A valine on a short strand sits at the middle of the site studied here, on a NUDIX domain-containing protein from Eubacteriales. The binder is a 63-residue minibinder. All structures and binding effects described below are computed, and none has been measured.

Target sequence: MMKHDCCFNKENNRFRYRTGAILIHDGKMLFVRSKFGGYYYMLGGGVHMGETSAACIEREFLEETGIEARAERLAVVCENFFLGVGGVIDGMDCHTLEFYYTMSLCGDVSRCRQFTDDGEELVWLPVEDIPDSDVKPAFIREIIHRILHDKETIHVIEERDRRSED

Starting binder: SVSVRDISQLILWRGEVLVFNKEGKLIARYTDEEFREFERENPNTQFAVEPRSDDEEVRRLIQ

Folding the sequences together gives this model.
């Protein structure tokens, strides 16, 4: 039976609660290469009702990669406000709460899948290349080195600038 | 240029992103690189691009 995401719409507003994985192995970070635009995005997904965000990212990681990983540190909390365009998010003011965990592998990295179930490539990018890579969320490019060297949780706010249209 | 507020639908077809306005009219056709640049120009917008493989359906949409 499918669990309910912590997601709801009210009028033109959409709330969603998501997690993402920051997994470093041998100086490289794991991403998914989108088949729809060629960019890289972080493994993650929507938090289910009744699960912690740490449990969520461990579940999502296993589902996507076929290997187990453990959530270690809550590295980033992001309040993400954006305009949705197209599809089910078209024209919506989106408000997403995003938790990003550093992760450690529990298994042999050689058993990691090359592709997700949806056929998107799992790619290991050298950490030093991340600032110049087309990655999402884009703020990772700027703070990846802070994430790796600082042990504090970094609070990020990503805001849409809508006011000039008035 | 294309304003994000005019867009109602984006589809991925044959490696390109086709952009439609609220009247269903095609208003842009981007290569992968062009679409990534368009996204970078609109950093606080997220686009739901829907893949389509039915060529007959898409050809009717872009007529």
């Amino acid at each position: 039976m499918m669990k309910h995401d912590c997601c709801f719409n009210k009028e033109n507003n959409r709330f969603r609660y998501r997690t993402g994985a920051i997994l470093i192995h041998d100086g490289k970070m794991l991403f998914v290469r989108s088949k729809f635009g060629g960019y890289y995005y972080m493994l993650g997904g929507g938090v289910h009702m009744g699960e912690t965000s740490a449990a969520c990212i461990e579940r999502e990681f296993l589902e996507e990669t076929g290997i187990e990983a453990r959530a270690e540190r809550l590295a980033v909390v992001c309040e993400n406000f954006f305009l949705g365009v197209g599809g089910v998010i078209d024209g919506m003011d989106c408000h997403t709460l995003e938790f990003y965990y550093t992760m450690s592998l529990c298994g042999d990295v050689s058993r990691c899948r090359q592709f997700t179930d949806d056929g998107e490539e799992l790619v290991w990018l050298p950490v030093e290349d991340i600032p110049d890579s087309d990655v999402k969320p884009a703020f990772i490019r700027e703070i990846i080195h802070r994430i790796l060297h600082d042990k504090e949780t970094i609070h990020v706010i990503e805001e849409r600038d809508r006011r000039s249209e008035d | 240029s294309v304003s994000v507020r005019d867009i109602s639908q984006l589809i991925l077809w044959r490696g390109e992103v086709l952009v439609f306005n609220k009247e269903g009219k095609l208003i842009a056709r981007y290569t992968d690189e062009e679409f990534r640049e368009f996204e970078r120009e609109n950093p606080n917008t997220q686009f739901a691009v829907e893949p389509r493989s039915d060529d007959e359906e898409v050809r009717r949409l872009i007529q």

The valine is the target's V85, part of a strand from F82 to V85 that pairs with strand 4 of the binder. Nearby target loops present F36 and the charged K35, D134 and K136. Each design is made from the template, the best binder so far, and compared with it. The starting binder is the first template.

## Design 1: helix 1

The swap R40→F is predicted to impair binding severely. The binder's R40 forms a salt bridge with the target's D134, and the variant cannot be placed reliably on the target. Phenylalanine has no charge to offer a carboxylate, which may explain the loss.

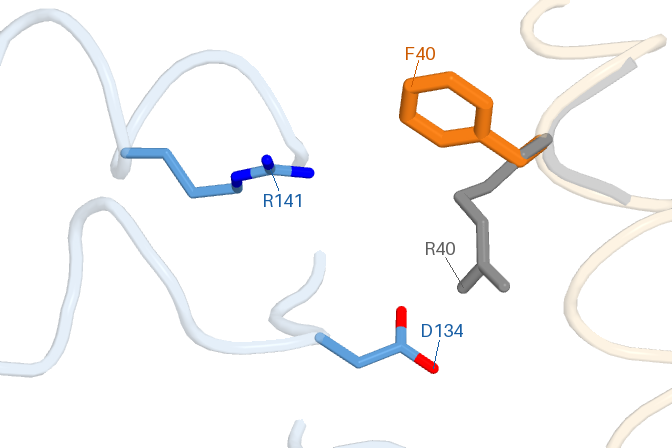
R40→F overlaid on the earlier pose near target D134 and R141, with the old side chain gray, the new one orange and target residues blue. Here and below, any dashes link polar atoms that lie close in one sampled model; only those that persist from model to model count as bonds in the text.

## Design 2: the loop before strand 1

With I7→H, the modelled interaction gets much weaker. Isoleucine rests against the target's V85, whereas the histidine variant finds no dependable docking position. A polar ring is probably a poor partner for valine's methyl groups.

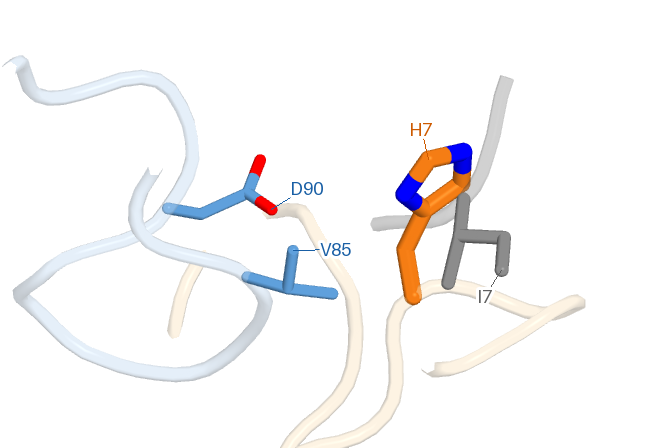
I7→H with target V85 and D90.

## Design 3: strand 4

A48→L leaves predicted affinity about the same, and alanine stays. Both residues make a backbone hydrogen bond to the target's V85 and lie against its G86 and I89. Leucine also reaches target G87, so there appears to be room for a larger side chain, though this one brings no clear gain.

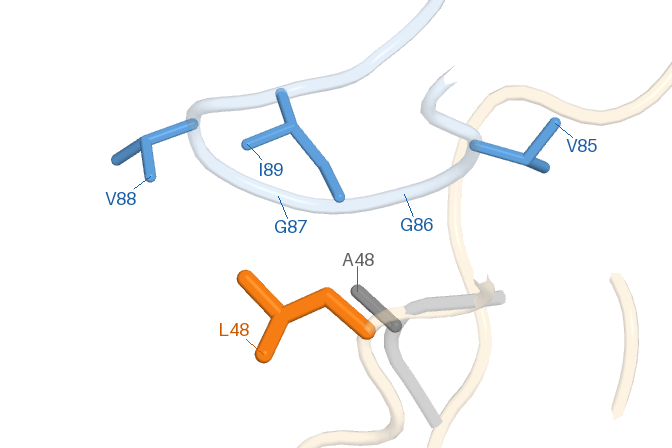
A48→L beside the target stretch from V85 to I89.

## Design 4: near the N-terminus

The predicted effect of R5→H is neutral, and the swap is not kept. The binder's R5 lies near the target's R160, a pairing of like charges, while histidine only grazes target L83. The repulsion may matter little at a position exposed to solvent.

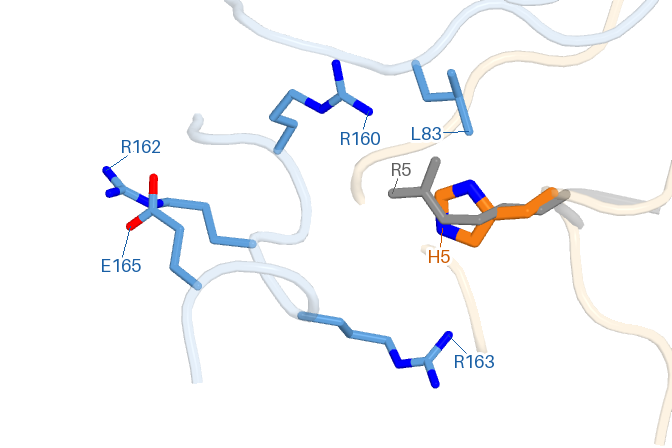
R5→H with target L83, R160 and nearby charged residues.

## Design 5: the N-terminal loop and strand 4

Together, V4→L, I7→V and Q46→Y are expected to reduce affinity. L4 settles against the target's L83 and V85, which valine only brushed, and V7 still meets V85. Y46 keeps the backbone bonds to target L83 and V85 and the contact with F82, and adds I89. Binder R5 also leaves the vicinity of target R160. These apparently helpful changes do not explain the decline, and no one swap can be blamed.

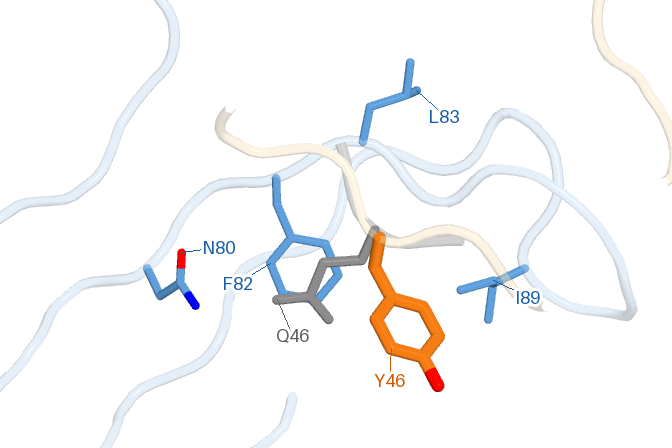
Q46→Y with target N80, F82, L83 and I89.

## Design 6: strands 1 and 4

The combination of S8→N, L10→M and Q46→D is strongly disfavored by the calculation. In the template, S8 skims the target's G86, G87 and D90, L10 covers its V85, and Q46 lies against its F82. The variant's placement is uncertain. Aspartate favors strands poorly and would bring charge beside an aromatic ring, but the other swaps could also contribute.

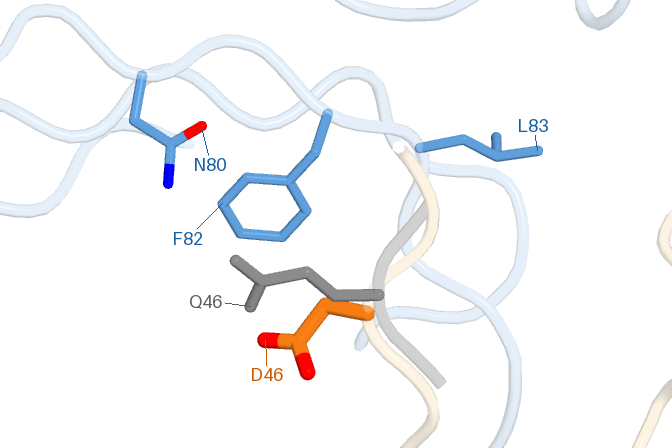
Q46→D with target N80, F82 and L83.

## Design 7: the backbone at position 46

Q46→P has a large negative predicted effect. The backbone of Q46 hydrogen-bonds to the target's L83 and V85, and with proline no credible complex emerges. Proline lacks an amide hydrogen and restricts the chain's shape, so it probably disrupts the strand pairing.

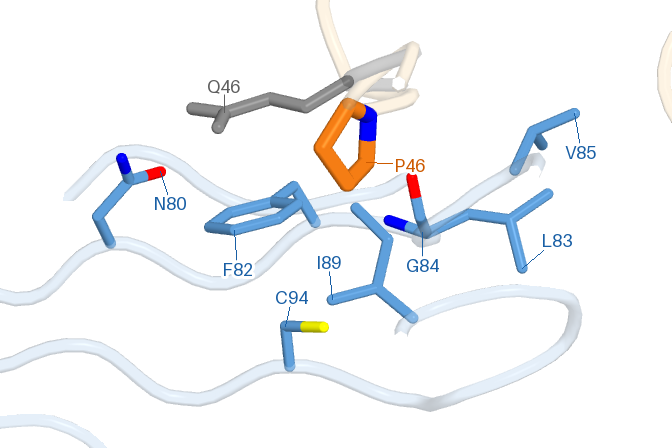
Q46→P overlaid on the earlier pose, with the target's F82 to V85 strand and I89.

## Design 8: strand 1

L12→N is expected to reduce affinity sharply. Leucine leans on the ring of the target's F36, and the asparagine variant has no well-defined binding position. The two side chains are similar in size, which points to the polarity of the amide as the likely problem.

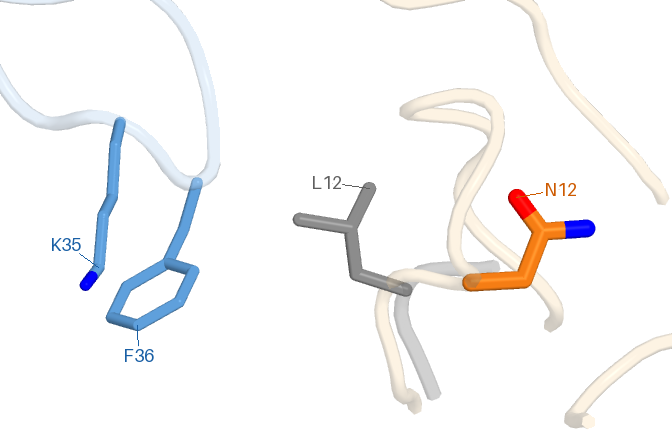
L12→N overlaid on the earlier pose, with target K35 and F36.

## Design 9: position 32 in helix 1

The modelled interaction gets stronger with D32→L, and this design becomes the template. Aspartate contacts the target's G37, while leucine contacts both G37 and F36. Replacing a carboxylate with hydrocarbon plausibly extends the nonpolar cover around the ring and avoids the cost of drawing a charge out of water. Elsewhere, binder R36 gains contact with target Y39, and binder N44 gains a hydrogen bond to the backbone of target D161.

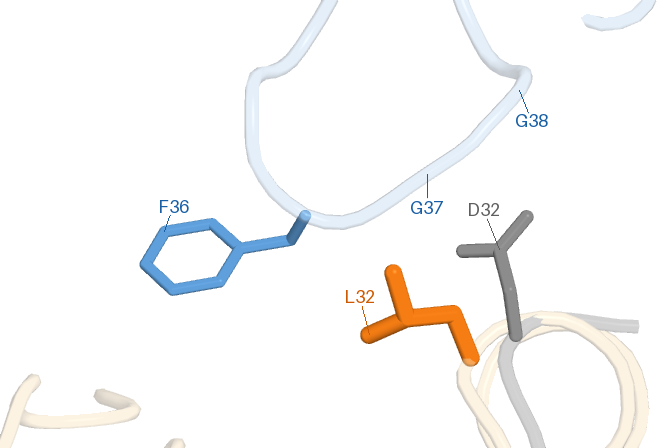
D32→L with target F36, G37 and G38.

## Design 10: position 10 in strand 1

The calculation heavily disfavors L10→R. Leucine sits against the target's V85, and the arginine variant does not dock convincingly. A charged group probably fits badly among the nonpolar side chains surrounding that valine.

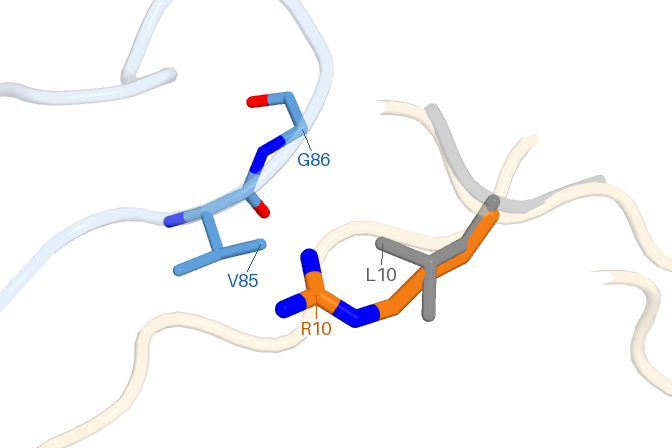
L10→R overlaid on the earlier pose, with target V85 and G86.

## Design 11: a ring at position 12

L12→H is predicted to impair binding greatly. The template's leucine contacts the target's F36, but the variant's position is too uncertain to assign contacts. Although histidine can stack with aromatic rings, it fares as asparagine did, suggesting that this position needs a nonpolar side chain.

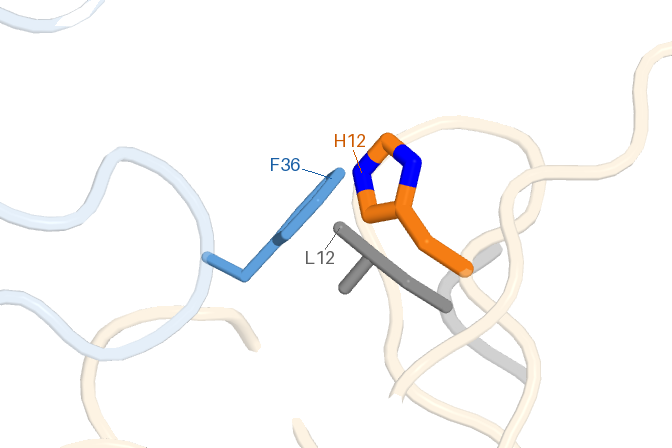
L12→H with target F36.

## Design 12: helix 1 and two loops

When R36→Y, N44→I and P51→V are combined, the modelled interaction becomes far weaker. In the template, binder R36 touches target Y39 and pairs with D134, despite the nearby positive K136. Binder N44 bonds to the backbones of target L83, E159 and D161 and rests against R160, while P51 meets target F36. The variant yields no trustworthy pose. Removing the polar side chains at 36 and 44 is a plausible cause, but the swaps are not separated.

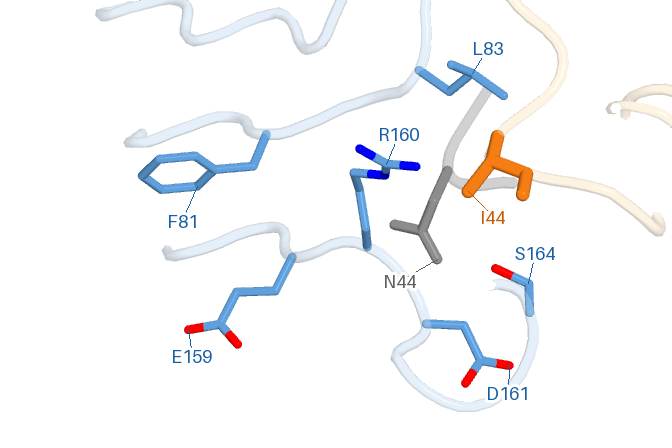
N44→I overlaid on the earlier pose, with target L83, E159, R160 and D161.

## Design 13: both strands and the helix

The predicted effect of S8→F, R36→K and A48→L is strongly negative. F8, like serine, hardly reaches the target, and L48 again adds target G87. Binder K36 keeps a salt bridge to target D134 but loses Y39. Binder R40 loses its own bridge to D134, N44 loses its bond to target D161, and R5 moves away from target R160. Since A48→L alone was neutral on the earlier template, suspicion falls on the other swaps, perhaps through disturbed charge pairing at D134.

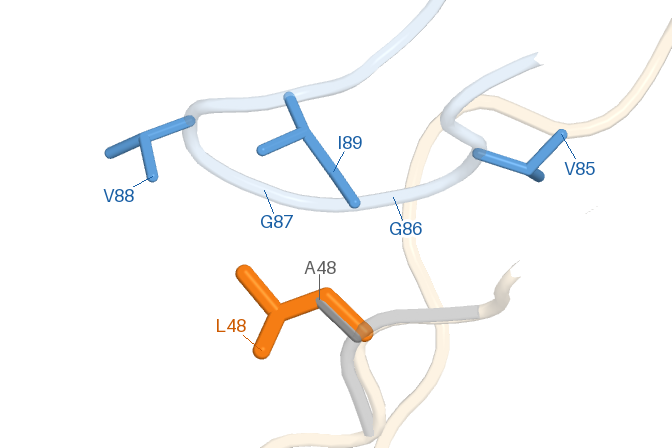
A48→L with target V85, G86, G87, V88 and I89.

## Design 14: positions 8, 39 and 50

S8→N, E39→L and E50→Y together are expected to reduce affinity substantially. The binder adopts a different pose, without the salt bridge from its E39 to target K136. Previously marginal positions now engage the target: N8 bonds to D134 and, through the backbone, to K136, while Y50 bonds to N80 and lies against F82 and E158. Binder L39 meets target V85. Loss of the bridge may help dislodge the original arrangement, although no variant isolates it.

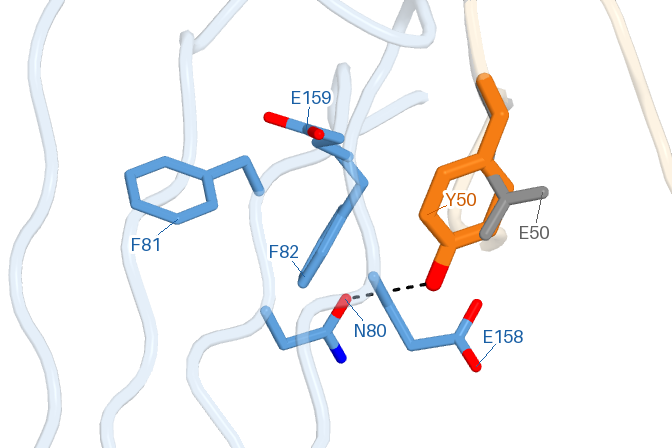
E50→Y with the old binder overlaid on the new pose, near target N80, F82 and E158.

## Design 15: tyrosine at position 40

Binding is predicted to be impaired by R40→Y. The salt bridge to the target's D134 disappears, and tyrosine makes no lasting contact in its place. As with phenylalanine, a neutral ring seems unable to substitute for a positive charge.

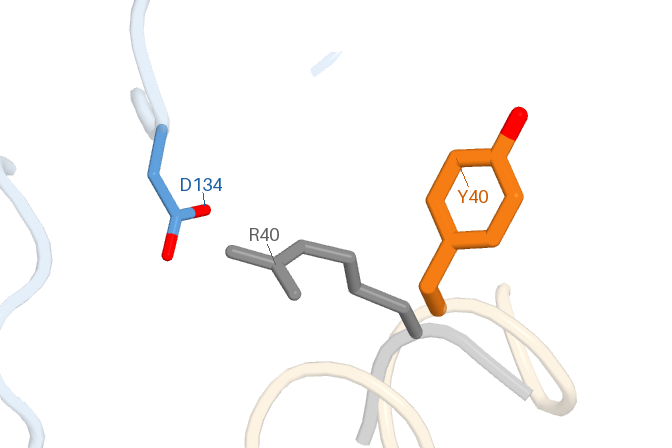
R40→Y with target D134.

## Design 16: strand 4 and the following loop

Q46→M, A48→V and P51→E are jointly predicted to improve binding, and all are carried into the template. M46 adds target I89 to the existing F82 contact, V48 adds target G87, and both retain their backbone bonds. E51 trades proline's contact with target F36 for a salt bridge to K35, while binder N44 loses its bond to target D161. Valine's preference for strands and the new charge pair could both help, but this design cannot apportion the credit.

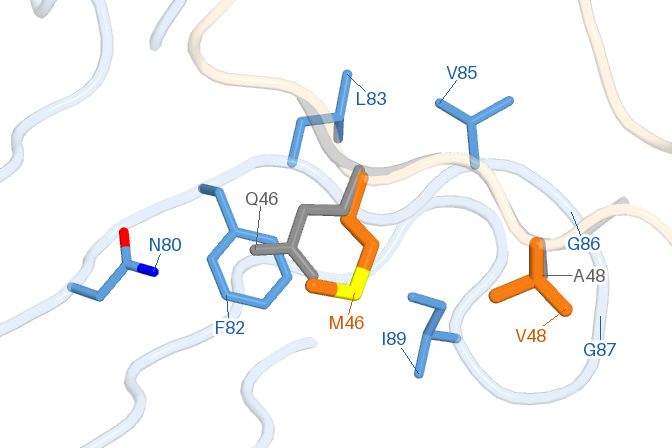
Q46→M and A48→V with target F82, L83, V85, G86, G87 and I89.

## Design 17: lysine at position 40

The modelled interaction is essentially unchanged by R40→K, so arginine remains. Lysine preserves the salt bridge to the target's D134. Taken with the aromatic swaps, this suggests that positive charge matters more here than the shape of the group carrying it.

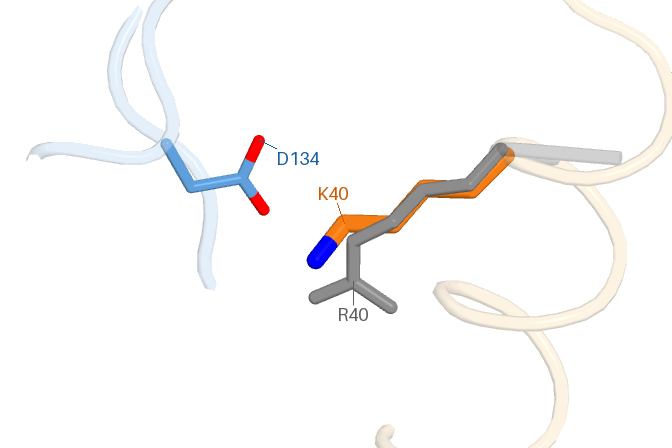
R40→K with target D134.

## Design 18: position 36 in helix 1

R36→M is disfavored by the calculation. In the current template, the binder's R36 hydrogen-bonds to the backbone of target G38 and lies along G38 and Y39. Methionine touches target G37 and G38 but loses both the bond and Y39. Arginine's combination of length and a hydrogen-bonding tip appears to suit this loop better.

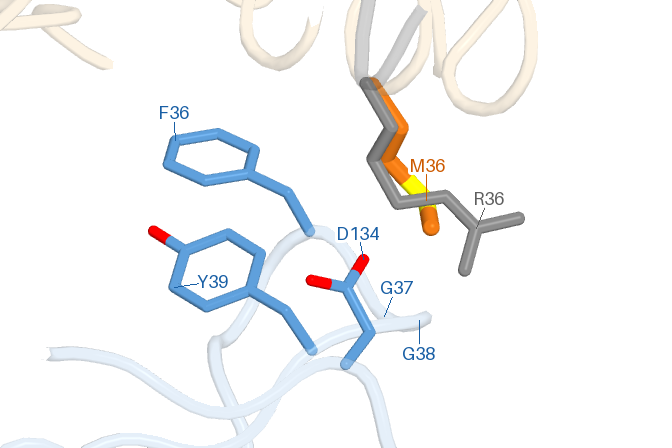
R36→M with the target's F36 to Y39 loop and D134.

## Design 19: glutamine at position 46

The reversion M46→Q has no appreciable predicted effect, and methionine is retained. Glutamine gives up target I89 but keeps the F82 contact and the backbone bonds to L83 and V85. The gain in design 16 therefore probably comes from V48, E51 or both.

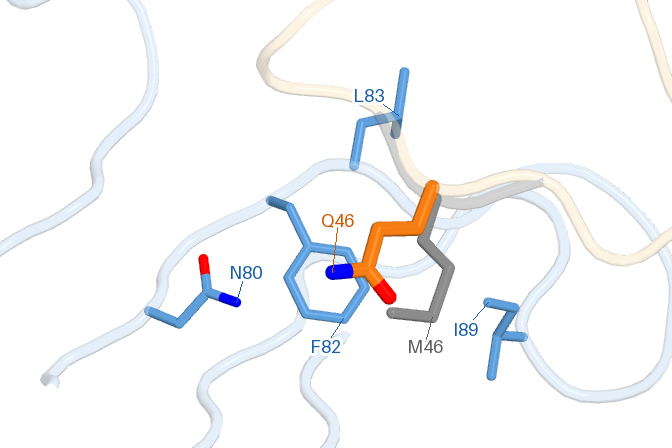
M46→Q with target N80, F82, L83 and I89.

## The resulting binder

The best binder overall is design 16, which carries D32→L, Q46→M, A48→V and P51→E. The calculation favors it by a wide margin over the starting binder and places its interface with confidence.

Final sequence: SVSVRDISQLILWRGEVLVFNKEGKLIARYTLEEFREFERENPNTMFVVEERSDDEEVRRLIQ

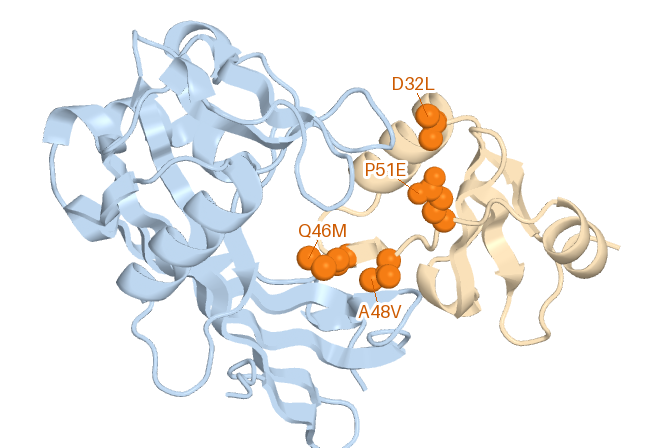
The final complex, with the target pale blue, the binder pale orange and side chains that differ from the start as orange spheres.

The predictions favor a binder that pairs its backbone with the target's L83 and V85 through positions 44, 46 and 48. Methionine and glutamine serve about equally at 46, and a small or moderate nonpolar residue suits 48. They also favor nonpolar cover for both hydrophobic landmarks: binder I7 and L10, joined by T45 and F47, surround target V85, while L12 and L32, joined by V49, meet target F36.

Around this core, the calculation prefers arginine or lysine at 40 for target D134, and arginine at 36 for target G38 and Y39. The best design also pairs E39 with target K136 and E51 with target K35, though neither is tested alone. The changes to avoid, by these predictions, are proline at 46, polar or charged residues at 7, 10 and 12, neutral rings at 40, and methionine at 36.